# Side chains at a minibinder interface with an archaeal protease

The target is an archaeal beta-barrel assembly-enhancing protease, possibly a single domain of it: MTDELEDQMVAKTEELEQENKPQEAVETAAELVAIDPKDAIVWFVKGKAHYVAEQFEESLSCLAKAAELERENPQIWQMMGYALLSLRRYSEAIPCLEYVVSKEPQNAESLSALGILHVISGDDKKARQYFDSALLANKRVAIPVLEHFHDKFFSTSPNIPSSAKAMVERVLETAKLVR

The starting design is a 94-residue minibinder: SSYGTGLLSPLSAEEKQEVAEKAVEELKAEGFSPEELKVVRRIAVRVLFSFGSPVFKEIIRRQFADKLSEKQLDRVLEKVEELQDELEAEVLAR

Predicted starting complex, target first:
Amino acid sequence: MTDELEDQMVAKTEELEQENKPQEAVETAAELVAIDPKDAIVWFVKGKAHYVAEQFEESLSCLAKAAELERENPQIWQMMGYALLSLRRYSEAIPCLEYVVSKEPQNAESLSALGILHVISGDDKKARQYFDSALLANKRVAIPVLEHFHDKFFSTSPNIPSSAKAMVERVLETAKLVR
Amino acid sequence: SSYGTGLLSPLSAEEKQEVAEKAVEELKAEGFSPEELKVVRRIAVRVLFSFGSPVFKEIIRRQFADKLSEKQLDRVLEKVEELQDELEAEVLAR
Repeated sequence: MTDELEDQMVAKTEELEQENKPQEAVETAAELVAIDPKDAIVWFVKGKAHYVAEQFEESLSCLAKAAELERENPQIWQMMGYALLSLRRYSEAIPCLEYVVSKEPQNAESLSALGILHVISGDDKKARQYFDSALLANKRVAIPVLEHFHDKFFSTSPNIPSSAKAMVERVLETAKLVR
Repeated sequence: SSYGTGLLSPLSAEEKQEVAEKAVEELKAEGFSPEELKVVRRIAVRVLFSFGSPVFKEIIRRQFADKLSEKQLDRVLEKVEELQDELEAEVLAR
């Protein structure tokens, strides 16, 4: 197989995700993995395709394989952290995202997710520290991430403390008013 | 569009491919050989579609160290980022 064919399939997979065709994206990524199963990027692409399709266990399985092939890549660990969070495996998500921010201290998306994980766990002090760091690093990224968790994840997830919802709501209100 | 990953780019897949092709064309004008330009395209796709970061760029440098010189790798990564930033600014201005 040529490198050009693989690169075209990487691009096609994302195109299908953007066209809201997640099952076709998963199938394209599966073909890509079959062509070059020892390249971490094909497993990452398949893991992302499964994540977009909301198939989080399948996403995690693919991302774990990608991490075996490229252990240092923070993008793989970030996606693993999100898949684990979506599966409500919070204690496993935290070290994944902590690795990401240790390598990318200004990664507002991962900092926001760590804030969410800690507020769910009742560690309000650490949650506040992560939320403040996320907003300082990139408010344009942090606010939409926090809005997603407040509006959708918390409302569809059982056993989220009302204090966690209230804290995220307060953080969002303050962030949107600050000049 | 694909919320939940925070890996959103304002660029479509087509626009990312345009950046990759433009990087290849501009580096051809800078004297990269046909074999080197195949590597440029591979690097550009990995950067544009795999959510580039400073650490990921260092991984790219290590992965392709036997294909391009360190100076060439720095130039490729700089060119892709420059063209990506330029197109993103254009898209966001609309």

The site is mostly helical. The target offers acidic side chains at D3, E6, D7, E14 and D39, nonpolar and aromatic surface at V10, A11, I41, F44 and Y51, and a polar stretch at E70, E72 and N73. The binder meets these with its N-terminal loop, its first three helices and the loop between helices 2 and 3.

All structures and binding outcomes described here come from computational prediction, not from measurement. Each mutant makes one change to the incumbent, the best design so far, and is compared with it.

## 1. R46A

With R46A in place, the binder is predicted to engage the target far less well than the starting design does. In binder helix 2, R46 forms a salt bridge with target D39 and rests against target I41. Alanine has neither the charge nor the reach for this, a likely explanation, although the mutant cannot be placed reliably on the target.

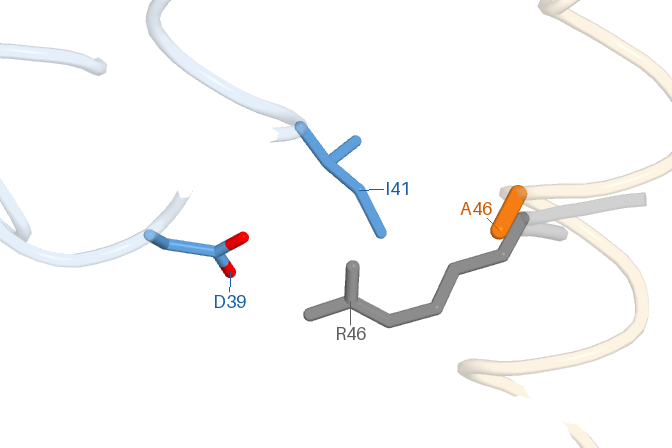
R46A is shown near target D39 and I41, with the old side chain gray, the new one orange and target residues blue. Dashes in these pictures mark polar contacts in a single prediction; the text follows the consensus of the predictions, so the two can differ.

## 2. Q17I

What Q17I produces in the model is essentially unaltered binding. Glutamine and isoleucine both lie against target A11 from helix 1, so a more hydrophobic side chain seems to add little. Elsewhere, binder L7 loses touch with target M79. The incumbent stays.

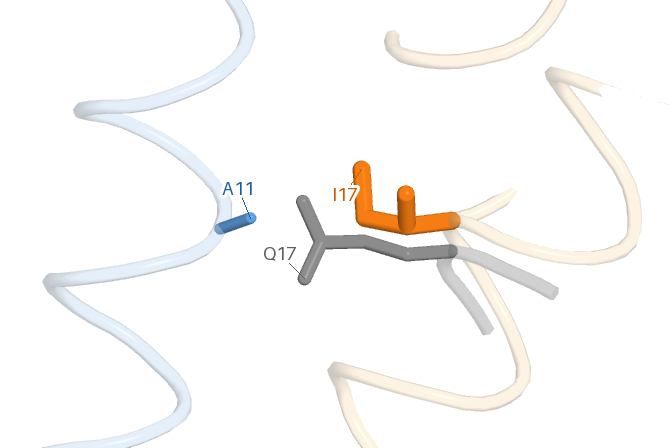
Q17I is shown beside target A11.

## 3. I59R

If the binder acquires I59R, the complex is expected to be less stable. I59, in helix 3, sits against target N73. Arginine might seem suited to nearby target E70 and E72, but the mutant's placement is too uncertain for contacts to explain the result. Isoleucine is kept.

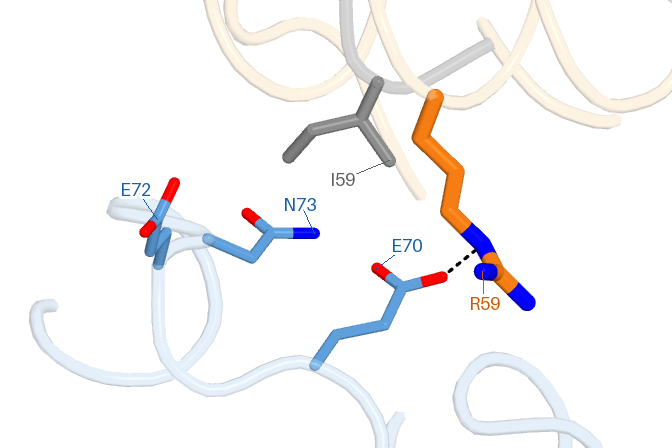
I59R is shown with target E70, E72 and N73.

## 4. F51V

The F51V mutant's predicted affinity for the target decreases. F51, in the loop after helix 2, meets target F44 in an aromatic pairing. Valine is probably too short to replace the ring, though no dependable structure of this complex emerges. F51 stays.

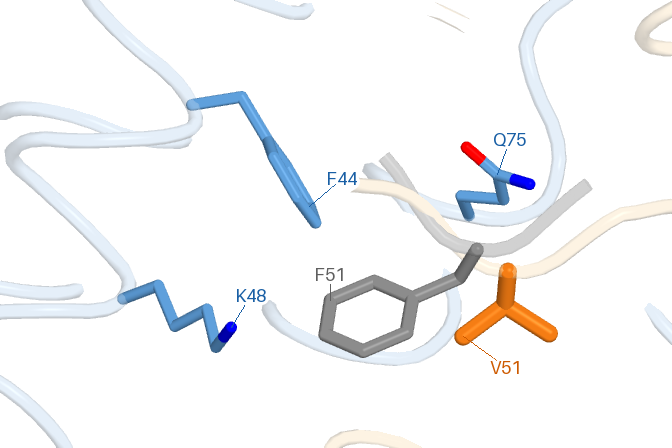
F51V is shown with target F44, K48 and Q75.

## 5. L8F

The L8F mutant, set against the incumbent, is predicted to be a far stronger binder. Leucine at this N-terminal loop position has no consistent partner, whereas phenylalanine nestles among target Y82, E109, P144, V145 and H148. The broad ring apparently covers a largely nonpolar patch that leucine leaves unused. Binder T5 also gains contact with target Q78, and binder A13 with target E14. This mutant becomes the incumbent.

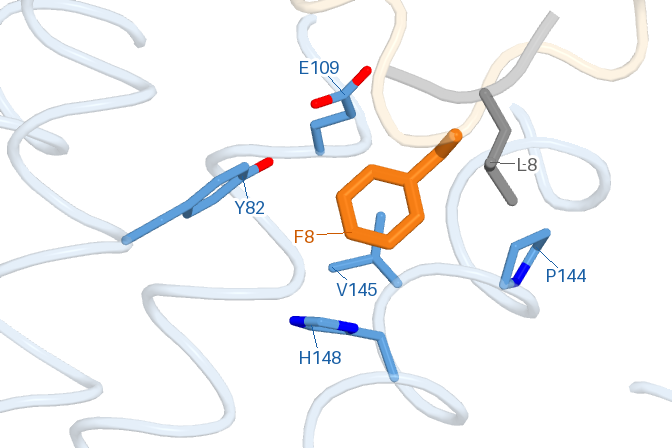
L8F is shown among target Y82, E109, P144, V145 and H148.

## 6. L7D

In a word, the prediction for L7D is worse. In the incumbent's N-terminal loop, L7 lies against target Y51, M79 and Y82. Aspartate gives up this hydrophobic packing and sits near target E14, where like charges probably repel. Binder Y3 gains contacts while T5 and F8 lose some, and the change is dropped.

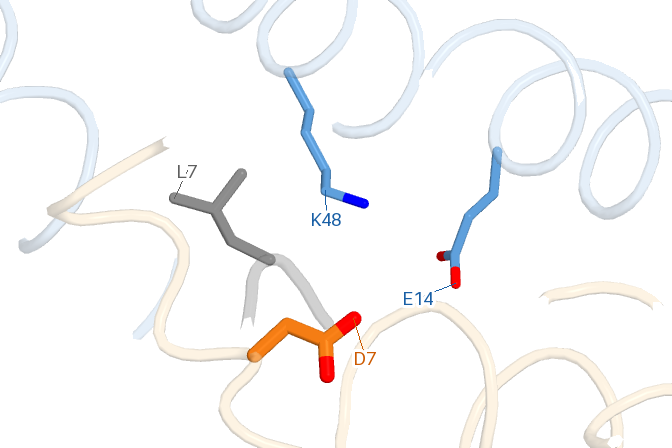
L7D is shown with target E14 and K48, the old binder overlaid on the new pose.

## 7. F49R

With F49R in place, modelled engagement of the target is far worse. F49, in helix 2, covers target V10, A11 and E14. Arginine reaches the same residues and even forms a salt bridge with E14, but binder Q17 parts from target A11, and binder S50 from target I41 and F44. The charge pair apparently cannot repay the lost packing, so F49 remains.

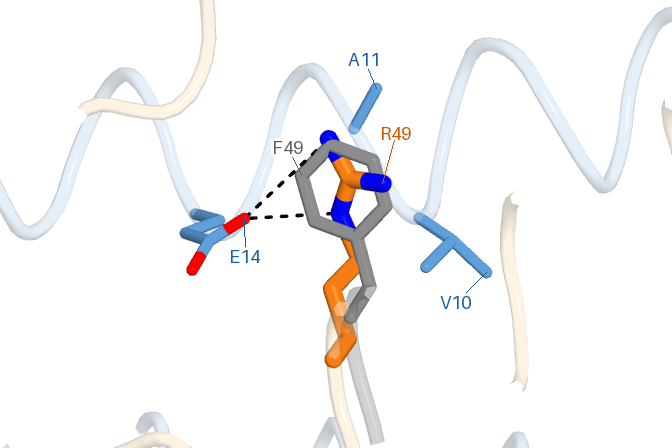
F49R is shown against target V10, A11 and E14.

## 8. S53G

What S53G produces is tighter predicted binding. S53, in the loop before helix 3, contacts target Q75 and hydrogen-bonds to target E104, while glycine only grazes them. However, binder P54 now meets target E104, and binder T5 meets target Q75. A more flexible loop may let these residues settle. S53G joins L8F in the incumbent.

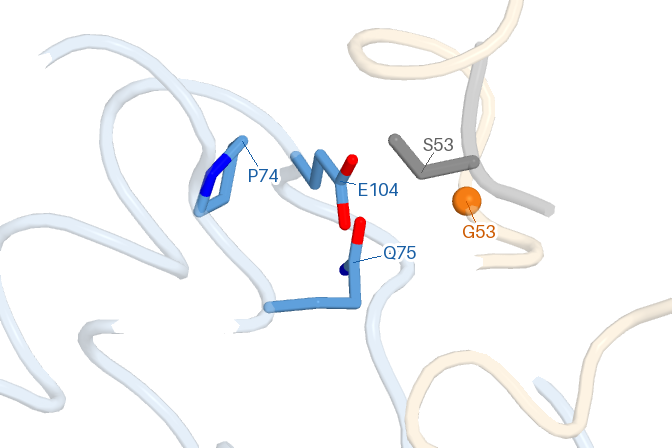
S53G is shown with target P74, Q75 and E104.

## 9. F56G

Once the binder acquires F56G, the complex is expected to be more stable. In the incumbent's helix 3, F56 merely brushes target I41, E70, N73 and Q75. Glycine also makes little contact, but binder T5 and F49 gain backbone hydrogen bonds to target K48. Removing a bulky, underused ring may let the binder seat better. F56G is carried forward.

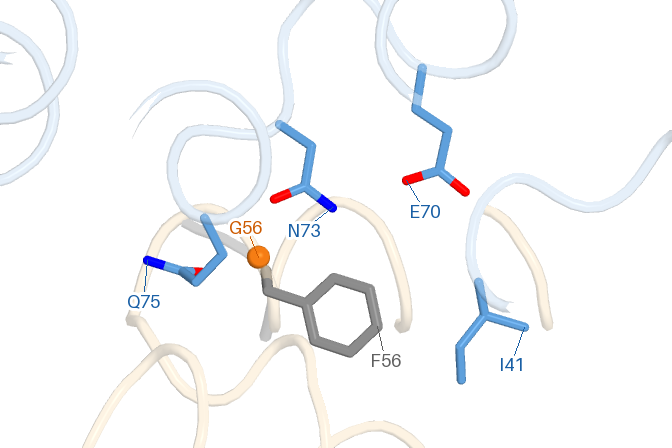
F56G is shown with target I41, E70, N73 and Q75.

## 10. R41K

The R41K mutant, set against the incumbent, is a roughly equivalent binder in the model. Either positive side chain only skims target D7 from helix 2, which suggests a peripheral position. The backbone hydrogen bonds to target K48 disappear without clear cost, so they seem dispensable. The incumbent stands.

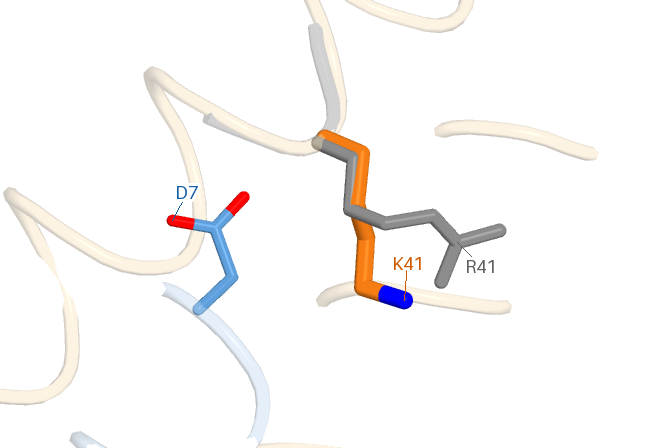
R41K is shown near target D7.

## 11. R46Q

Summed up in a word, the computed outcome of R46Q is worse. Glutamine keeps the helix 2 contact with target I41 but loses the salt bridge to target D39. Among other shifts, binder Q63 loses its hydrogen bond to target E70. Together with R46A, this suggests that both length and positive charge matter here. R46 is retained.

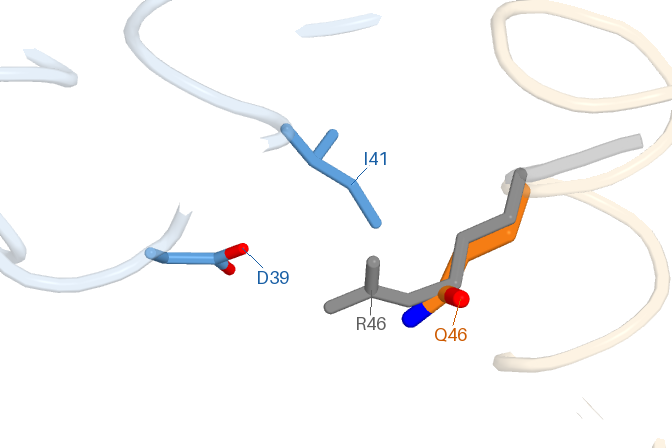
R46Q is shown with target D39 and I41.

## 12. L11I

With L11I in place, the target is predicted to be engaged about as well as before. Both isomers sit in the loop before helix 1, at the fringe of target E14 and Q18, where their branching probably matters little. L11 stays.

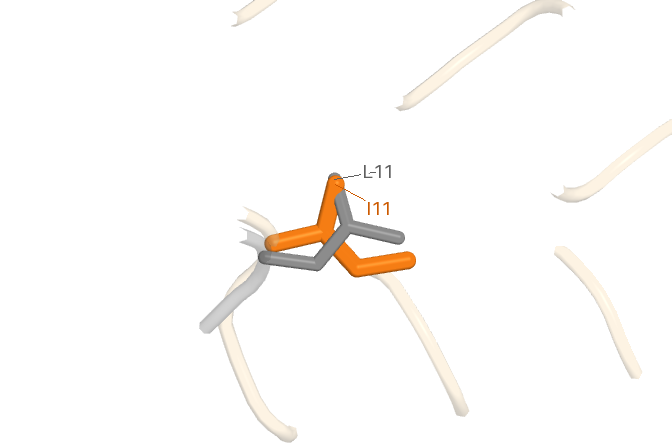
L11I is shown with no target residue near enough to draw.

## 13. G53S

What G53S produces is little change in predicted binding. The restored loop serine keeps glycine's backbone hydrogen bond to target Q75 and adds side-chain bonds to target Q75 and E104. Meanwhile, binder T5 loses packing against target F44 and Q75, so gains and losses may cancel. Glycine's earlier advantage, seen with binder F56 present, appears to depend on context. The incumbent keeps G53.

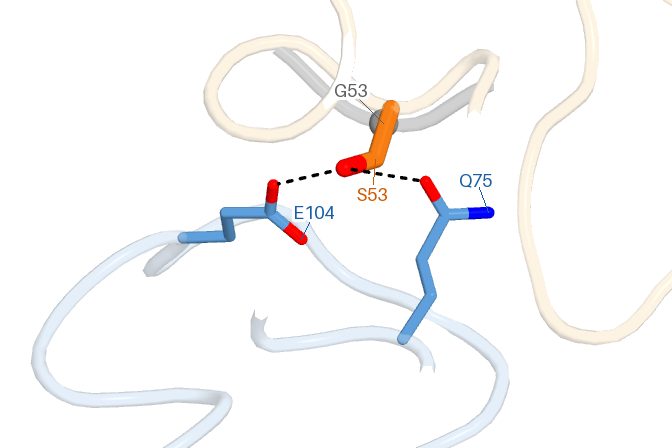
G53S is shown beside target Q75 and E104.

## 14. F8H

Should the binder acquire F8H, the complex is expected to be about as stable as before. From the N-terminal loop, histidine holds on to target V145 and H148, gives up target Y82 and E109, and picks up target P144. Given leucine's poorer showing, a flat ring may be what counts. F8 remains.

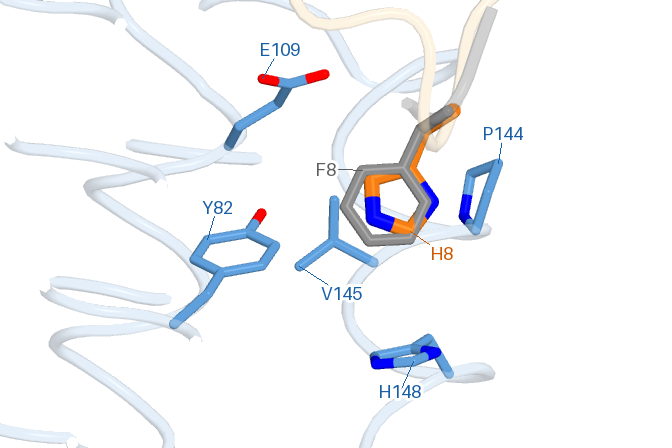
F8H is shown among target Y82, E109, P144, V145 and H148.

## 15. G56I

The G56I mutant's computed affinity falls sharply. Isoleucine presses against target N73 and Q75, which glycine hardly reaches, while binder T5 loses its contact with target Q75 and backbone hydrogen bonds rearrange. Since phenylalanine also fares worse than glycine, bulk at this point in helix 3 probably disturbs the fit. G56 is kept.

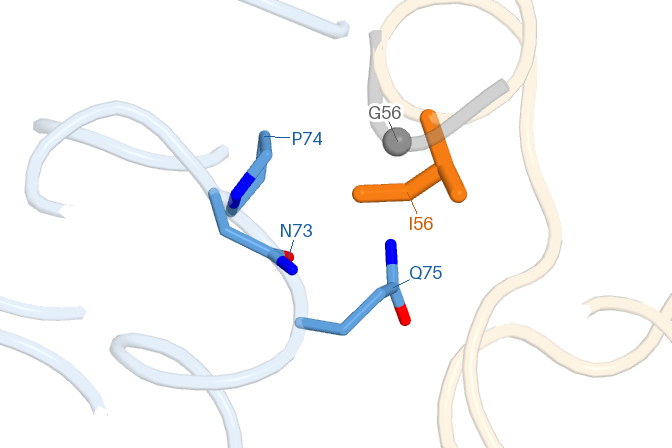
G56I is shown with target N73, P74 and Q75.

## 16. T5S

Set against the incumbent, the T5S mutant is predicted to bind about equally well. Serine preserves this loop residue's hydrogen bond to target E109, but loses threonine's packing against target F44, Q75, Q78 and M79 and its backbone bond to target K48. The shared hydroxyl may matter most, though the contacts do not explain why the losses cost so little. T5 stays.

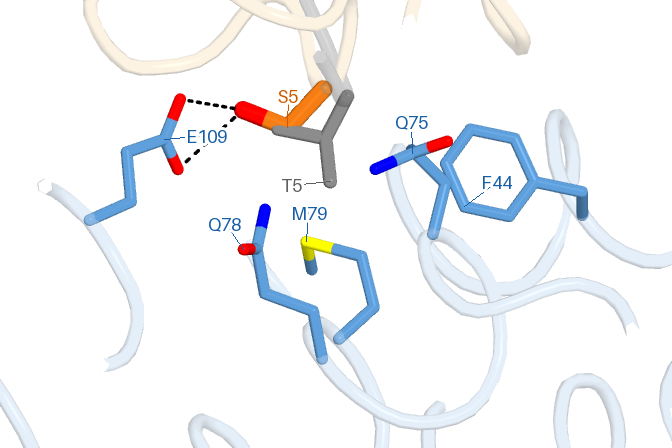
T5S is shown with target F44, Q75, Q78, M79 and E109.

## 17. F49L

The one-word prediction for F49L is worse. Leucine still touches target V10 from helix 2, but trades target A11 and E14 for target I41 and V45, and the backbone bond to target K48 goes. With arginine also falling short, the ring's shape seems to matter beyond hydrophobicity alone. F49 is retained.

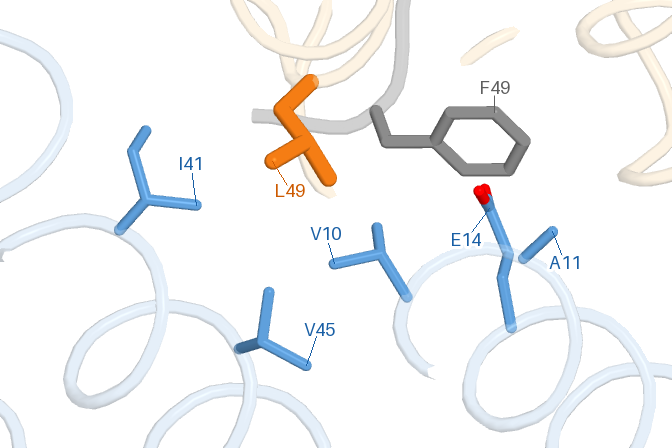
F49L is shown with target V10, A11, E14, I41 and V45.

## What the target wants from a binder

The best design overall carries L8F, S53G and F56G. Its interface is modelled with confidence, and it is predicted to bind far better than the starting design.

Its sequence is: SSYGTGLFSPLSAEEKQEVAEKAVEELKAEGFSPEELKVVRRIAVRVLFSFGGPVGKEIIRRQFADKLSEKQLDRVLEKVEELQDELEAEVLAR

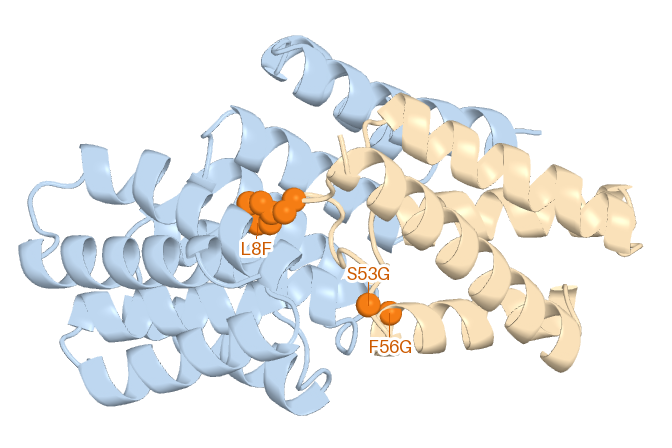
The whole final complex is shown with the target pale blue, the binder pale orange and the side chains that differ from the start as orange spheres.

The predictions favor rings at binder positions 8, 49 and 51. Phenylalanine or histidine suits position 8, against target V145 and H148. Phenylalanine is preferred at 49, over target V10, A11 and E14, and at 51, beside target F44. They also favor hydrophobic side chains at binder L7 and I59, and a long, positive one at binder R46 to pair with target D39. Binder R42 and R62 form further modelled salt bridges, but no mutant tests them.

Near target N73 and Q75, the predictions favor leaving room, with glycine at binder position 56 and, once that is present, either glycine or serine at 53. Binder positions 5, 11, 17 and 41 tolerate the substitutions tried.

In the binder, the predictions argue against bulk at 56, aspartate at 7, arginine at 49 or 59, a neutral residue at 46, and smaller aliphatic replacements for the rings at 49 and 51. They favor a new contact only when it suits the fit of the whole interface.